# Designing a minibinder for coactosin-like protein

The target is coactosin-like protein from the sea slug family Plakobranchidae: MPTTVDKDAISPLYEAVRDDGNELTWLTVRRDGGDLVVDSSGTEYDEFLACLKEDECRFGYVRVTTGDEMSKRAKFAFITWSAPSAGALKRAQLSVDKTALKNVIKSFAVELLTDDKADLSLENVSALVRKAGGANYGTG

The starting design is a minibinder of 73 residues: SLRSSDFTPEELKMAEKMLDRTTRRFDKVDLIIFEKEYEENPSPETKRQIVEYKAIAAALFALIQFLMHILLN

Backbone model:
């Protein structure tokens, strides 16, 4: 079923998180009725993790800086939080909503879908982003 | 078209279990496809995965519509 996305609210925050001159490093999105709407945004990764509730699904878009001081690069991760206590219909709707939200949040290096906050440690997300953005030689 | 009054609570619970299984299959294949959709010349295995993804997506969409219709009535 079609999902309505609040583009007028989400798109400016998405652009702010992407903007090197902006202090925002993450945003979250939640479902409200038939709409995907802004949930929260901020500057500290731990605050992003705190938005992910046991029984409430969310999307996250996060800025991750990889590399050392001489080669730092901002990369972005699209995160789908499949809350472990949410019911089956809400989890299924979340997966379909993901497609609709990607029409607004179009640019990211990696995508991660998880029900376990341990998968979302900054260390793990940074590692995924480095793998996607590094010297990626196709090997047979 | 089917109506919510056509189903028992047991049938609705089974449909929810099917939905959860289908959702997990969709998410697993979707992550694989995302990692591979940048390939300029996809392998035969990638092409098969894309077909599987589309089939699972269609099934998931149908199950969501079914259950939303049932639960709203």
């Amino acid at each position: 079923m079609p999902t309505t996305v609040d583009k007028d609210a989400i798109s400016p925050l998405y652009e702010a998180v992407r903007d090197d001159g902006n202090e925002l490093t993450w945003l979250t999105v939640r479902r409200d009725g038939g709409d995907l709407v802004v949930d929260s945004s901020g500057t500290e990764y731990d605050e992003f993790l705190a938005c992910l509730k046991e029984d409430e699904c969310r999307f996250g878009y996060v800025r991750v800086t990889t590399g050392d001081e001489m080669s730092k690069r901002a990369k972005f991760a699209f995160i789908t939080w499949s809350a472990p206590s949410a019911g089956a219909l809400k989890r299924a709707q979340l997966s379909v909503d993901k497609t609709a939200l990607k029409n607004v949040i179009k640019s990211f290096a990696v995508e991660l879908l998880t029900d376990d906050k341990a998968d979302l440690s900054l260390e793990n997300v940074s590692a995924l982003v480095r793998k996607a953005g590094g010297a990626n030689y196709g090997t047979g | 078209s089917l109506r919510s009054s056509d189903f028992t609570p047991e049938e609705l619970k089974m449909a929810e279990k099917m939905l959860d299984r289908t959702t997990r299959r969709f998410d697993k294949v979707d992550l694989i496809i995302f990692e591979k959709e940048y390939e300029e010349n996809p392998s035969p295995e990638t092409k098969r995965q894309i077909v599987e993804y589309k089939a699972i997506a269609a099934a998931l969409f149908a199950l969501i519509q079914f259950l939303m219709h049932i639960l709203l009535n």

The site has two parts. A helical stretch of the target offers the nonpolar A88, L89, A92 and V96 among the polar R91, Q93, S95, K98, T99 and K102. Beside it, a loop and strand present F108, A109, E111 and L113, with the loop residues A132 and G133 nearby.

The binder engages this site with two helices. On the first, L19 rests on target A88, L89 and A92, T23 on A92 and F26 on S95, while D20 and D27 form salt bridges with target R91 and K98, respectively. On the second, L60, F61, I64 and M68 make nonpolar contacts. All the structures and changes in binding described here come from computation, not experiment.

## 1. A15L and F61R

This variant is a far better predicted binder than the start. Binder position 15, on the first helix, has no lasting target contact as either residue. On the second helix, F61 lies against target M1, whereas R61 finds no steady partner.

The binder also shifts on the target. Its salt bridge to target R91 passes from D20 to D27, T23 reaches R91, and F34 gains target A109, while L60 and I64 leave target V96 and A92. The new placement may explain the gain, but neither mutation can be credited alone. Both are carried forward.

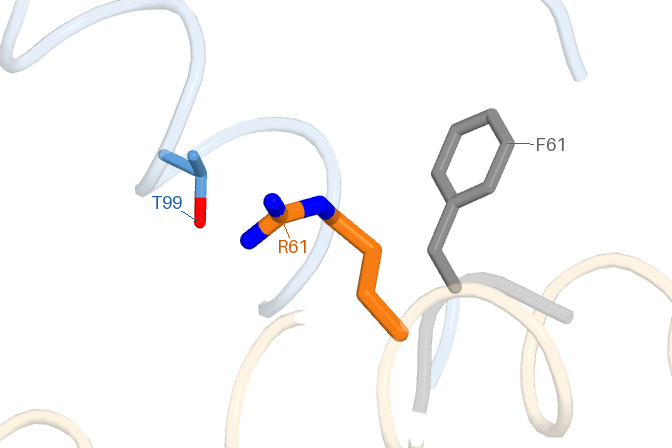
F61R near target T99, with the old binder laid onto the new pose; the old side chain is gray, the new one orange and the target's residues blue. Each close-up shows one of several predicted models, with close polar atoms joined by dashes; some don't hold up in repeat predictions, and the text doesn't count them.

## 2. L72K

Predicted affinity stays about level with the best design so far. Binder L72, at the end of the second helix, touches target M1 and L89. Lysine keeps L89, plausibly through its hydrocarbon stem, and exchanges M1 for a hydrogen bond to target Q93. The trade appears even, and L72 stays.

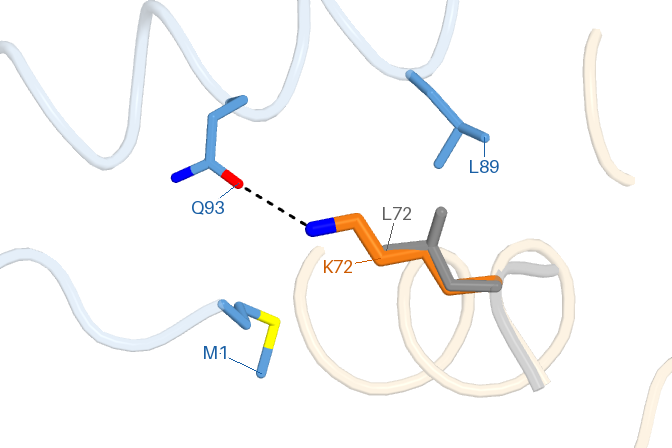
L72K with target M1, L89 and Q93.

## 3. R24K and F34S

The pair outperforms the best design so far in silico. Both positions are on the binder's first helix, where 24 makes no steady target contact before or after. F34 lies across target F108, A109, V110 and E111; the much smaller serine instead forms hydrogen bonds with K102 and E111.

Elsewhere, binder D20 takes back the R91 salt bridge from D27 and touches target A88, and L31 meets target E111, while L19 loses A88 and T23 loses R91. A small hydroxyl group may suit the charged K102 and E111 better than a ring does, though its effect is not isolated. Both mutations are kept.

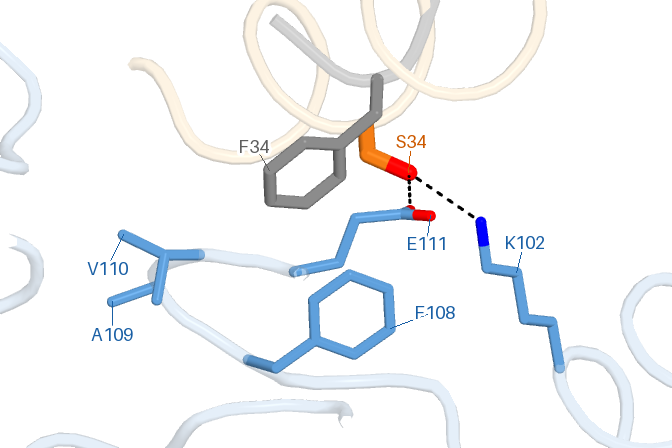
F34S with target K102, F108, A109, V110 and E111.

## 4. S34Y and E35Q

Predicted affinity decreases sharply. Tyrosine at binder position 34 contacts target F108 and hydrogen-bonds to its backbone, but gives up serine's bonds to K102 and E111. Neighboring position 35 has no stable contact either way. Binder D30 also loses its salt bridge to target K98, and Y38 loses target F108 and A132. The larger ring probably unsettles this end of the interface, and neither mutation is kept.

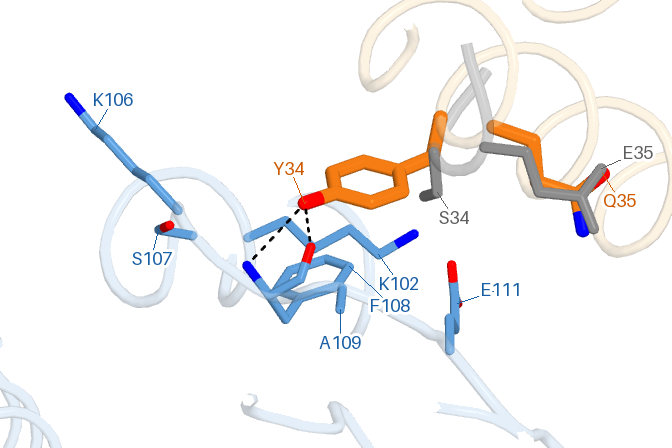
S34Y and E35Q with target residues including K102, F108 and E111.

## 5. T23M and L31K

This variant scores far below the best design so far and is dropped. On the first helix, M23 keeps threonine's contact with target A92 and adds R91, while K31 touches target E111 as leucine does, without forming a salt bridge. These local contacts do not explain the result. Losses farther away may matter more: binder D20 leaves target A88, and Y38 leaves target A132 and G133.

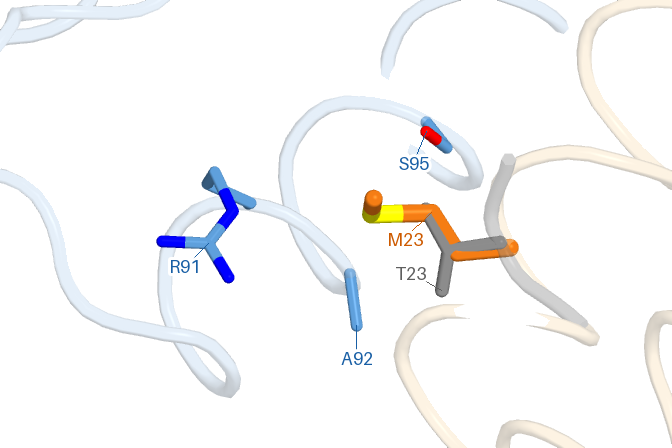
T23M with target R91, A92 and S95.

## 6. D30Y and I64W

The result is a far poorer predicted binder, and it is set aside. Binder D30, on the first helix, forms salt bridges with target K98 and K102, although it sits near the like-charged E111. I64, on the second, only grazes target A92 and V96. The variant cannot be placed reliably on the target, so its new contacts are unknown. The lost charge, the bulk of tryptophan or both could be responsible.

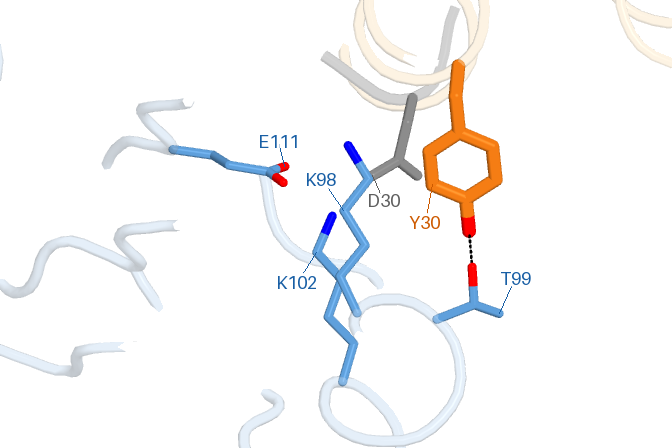
D30Y with target K98, T99, K102 and E111.

## 7. F26Y and E39Q

The variant is predicted to bind about as well as the best design so far. Tyrosine preserves binder F26's contact with target S95, and its hydroxyl adds a hydrogen bond to T99. Position 39, in the binder's loop, just brushes target N136 as either residue. An added hydrogen bond need not help, perhaps because its partners must give up water. Neither mutation is retained.

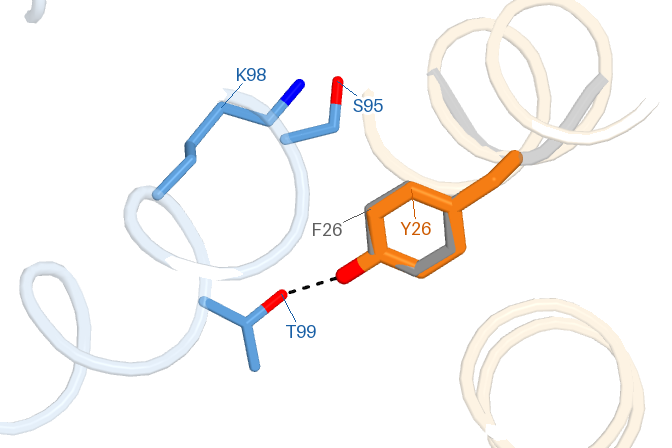
F26Y with target S95, K98 and T99.

## 8. K36M

Predicted affinity is essentially unchanged. Neither lysine nor methionine at this first-helix position holds a contact with the target, which fits the outcome. A new contact between binder M68 and target M1 brings no evident benefit, and K36 stays.

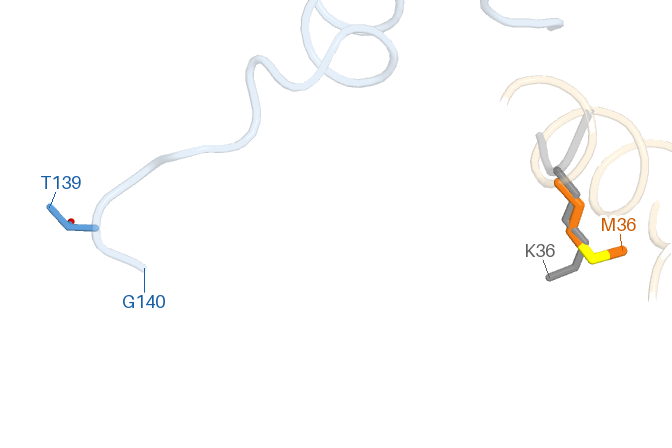
K36M with target T139 and G140.

## 9. Q49R and L72R

These second-helix mutations score about level with the best design so far and are not adopted. Position 49 has no steady target partner in either form. R72 keeps leucine's contact with target L89 and hydrogen-bonds to Q93, as lysine does in variant 2, while binder D20 loses target A88. Position 72 seems to accept a charged tip on a side chain that still reaches L89.

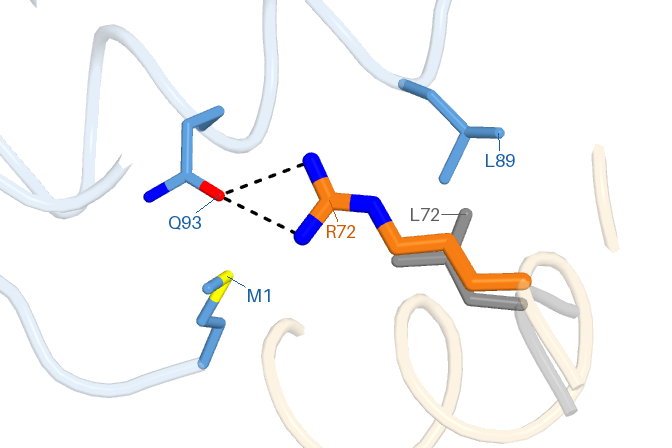
L72R with target M1, L89 and Q93.

## 10. L19F and L31M

The pair underperforms in silico by a wide margin and is discarded. Binder F19 retains leucine's contacts with target L89 and A92 and adds A88, while M31 still touches target E111. However, binder D20 loses A88 and Y38 loses target G133. The ring may be too bulky against the target helix, but variant 5 also replaces L31 and shares these losses, so either position could be the cause.

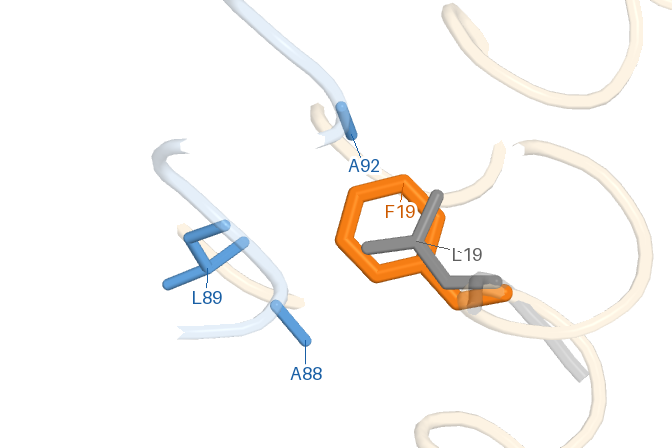
L19F with target A88, L89 and A92.

## 11. S34W and L71A

This variant is predicted to bind far worse. Binder W34 spreads over target F108, A109, V110 and G134, but lacks serine's hydrogen bonds to K102 and E111. On the second helix, shortening L71 to alanine leaves target L89 almost out of reach. Binder L31, Y38 and R61 lose target E111, F108 and T99, respectively. As in variant 4, a large ring at 34 accompanies a large drop, although L71A may contribute. Neither is kept.

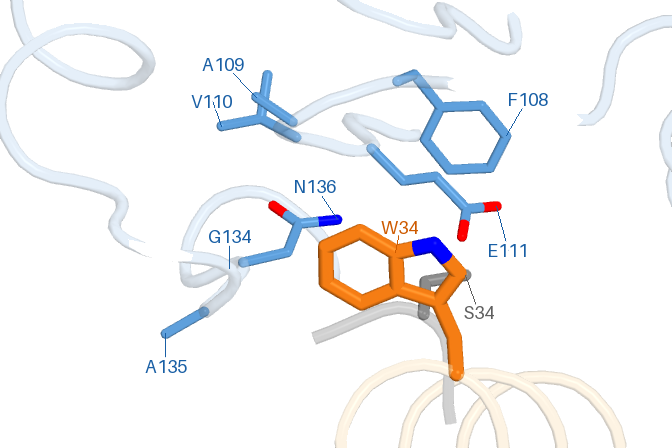
S34W with target F108 to E111 and G134 to N136.

## 12. I64E

There is little change in predicted affinity. Binder I64 only skims target A92 and V96, and glutamate settles against A92. Binder R61 trades its contact with target T99 for hydrogen bonds to S95, L19 gains target A88, and F26 loses S95. Gains and losses may cancel, and the lightly engaged position appears to tolerate a charge. I64 stays.

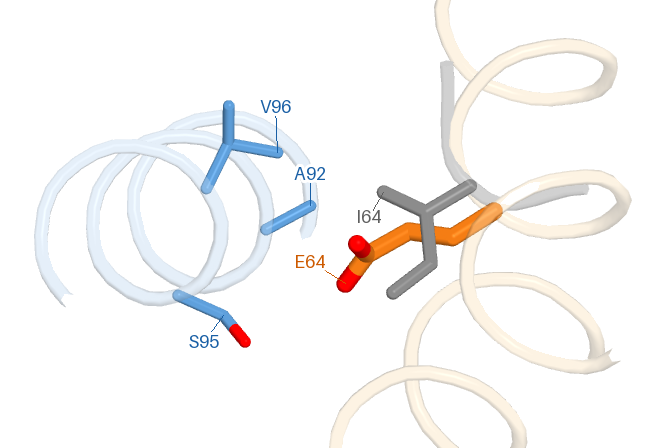
I64E with target A92, S95 and V96.

## 13. F26K

Predicted affinity increases over the best design so far. Where binder F26 simply rests on target S95, lysine hydrogen-bonds to the S95 side chain and backbone and to T99. Binder D30 loses its salt bridge to target K102, but also moves clear of the like-charged E111 and lies against K98. S34 gains packing on target E111 as L31 loses it, and Q65 reaches target V96.

This single mutation earns the credit and is carried forward. Since tyrosine also bonds to T99 without benefit, the advantage probably lies in lysine's bonds to S95, its flexibility or the adjustments around it.

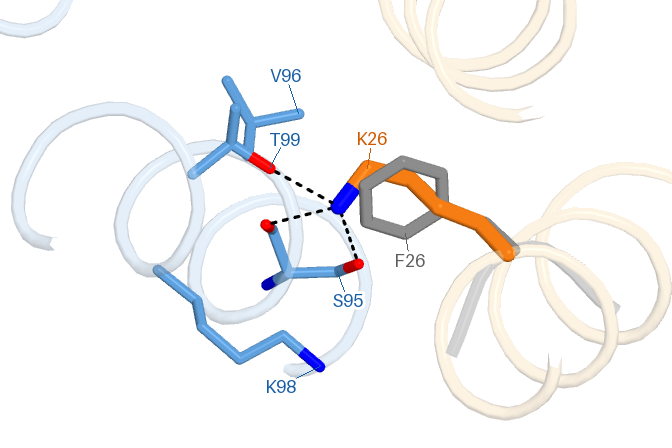
F26K with target S95, V96, K98 and T99.

## 14. D30I and S34W

The variant scores far below the best design so far and is not kept. Binder D30's salt bridge to target K98 and S34's hydrogen bonds to K102 and E111 disappear, and neither replacement finds a lasting contact. The binder shifts, with K26 losing target T99 and Y38 losing target F108 and A132. Nonpolar side chains seem poorly matched to this charged patch.

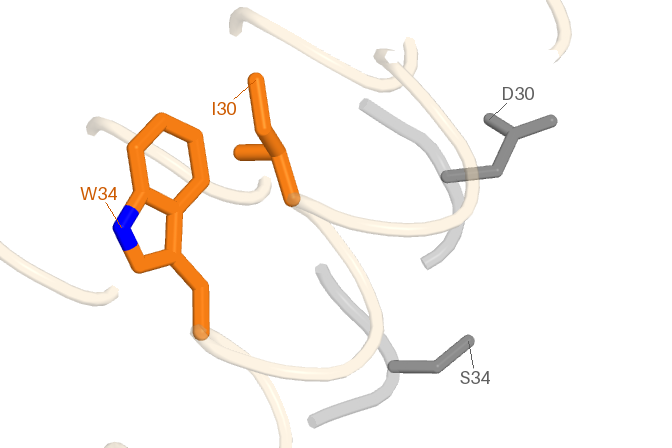
S34W and D30I, with the old binder laid onto the new pose and no target residue close enough to draw.

## 15. L72I

This mutation gives a comparable predicted binder. Isoleucine at binder position 72 keeps target L89 and loses M1, suggesting again that the M1 contact matters little. L72 is retained.

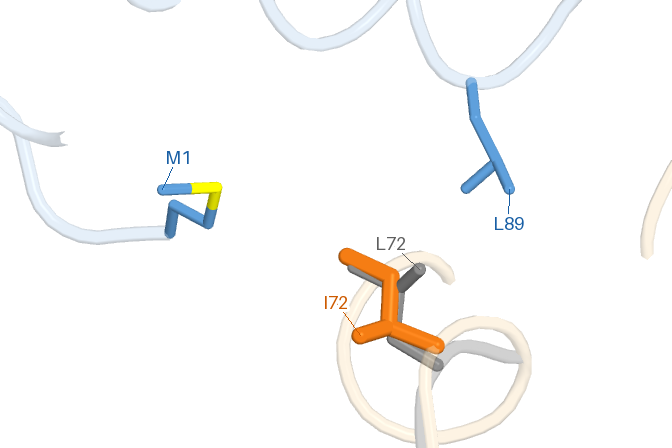
L72I with target M1 and L89.

## 16. D20N and D30S

The pair is predicted to bind worse and is dropped. Binder N20 replaces the salt bridge to target R91 with a hydrogen bond and loses A88. S30 gives up the salt bridge to target K98 and only faintly contacts K98, K102 and E111. Removing two negative charges that face basic residues is the likely cause, though their shares cannot be separated.

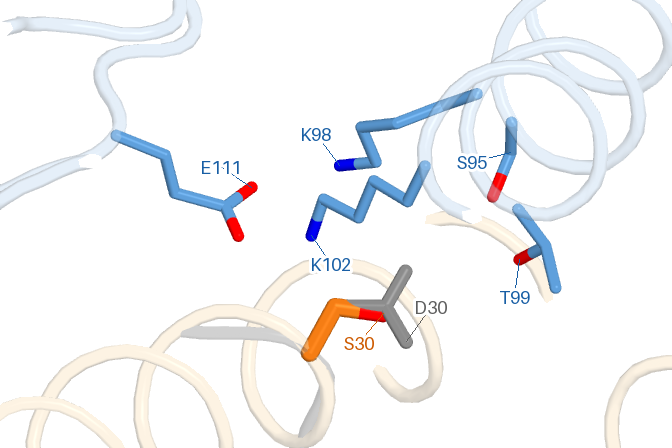
D30S with target S95, K98, T99, K102 and E111.

## What this target wants from a binder

The best design overall is variant 13, which carries A15L, R24K, F26K, F34S and F61R. Its interface is modelled with confidence, and it is predicted to bind far better than the start.

Its sequence is: SLRSSDFTPEELKMLEKMLDRTTKRKDKVDLIISEKEYEENPSPETKRQIVEYKAIAAALRALIQFLMHILLN

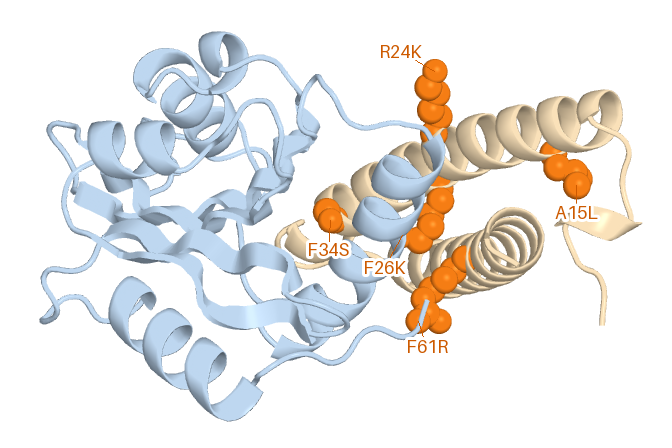
The final complex, with the target pale blue, the binder pale orange and side chains that differ from the start as orange spheres.

The predictions favor nonpolar cover for target L89 and A92, supplied by binder L19, M68 and L71, with the compact T23 alongside. Along the rest of the first helix they favor mostly polar partners: aspartates at 20, 27 and 30 for target R91 and K98, lysine at 26 for target S95 and T99, and a small serine at 34 for target K102 and E111. Binder Y38 covers target F108, A109, A132 and G133, and its contacts erode in most of the poorest variants. R61, which ends up against target V96, is favored together with L15. Of the retained mutations, only F26K is tested alone.

Binder positions 36 and 72 tolerate the substitutions tried, and 64 accepts glutamate. The predictions disfavor large aromatic residues at 34 and the loss of aspartate at 30. They also suggest caution in enlarging 19, 23 or 64, replacing L31 or shortening L71, though all these warnings come from paired mutations.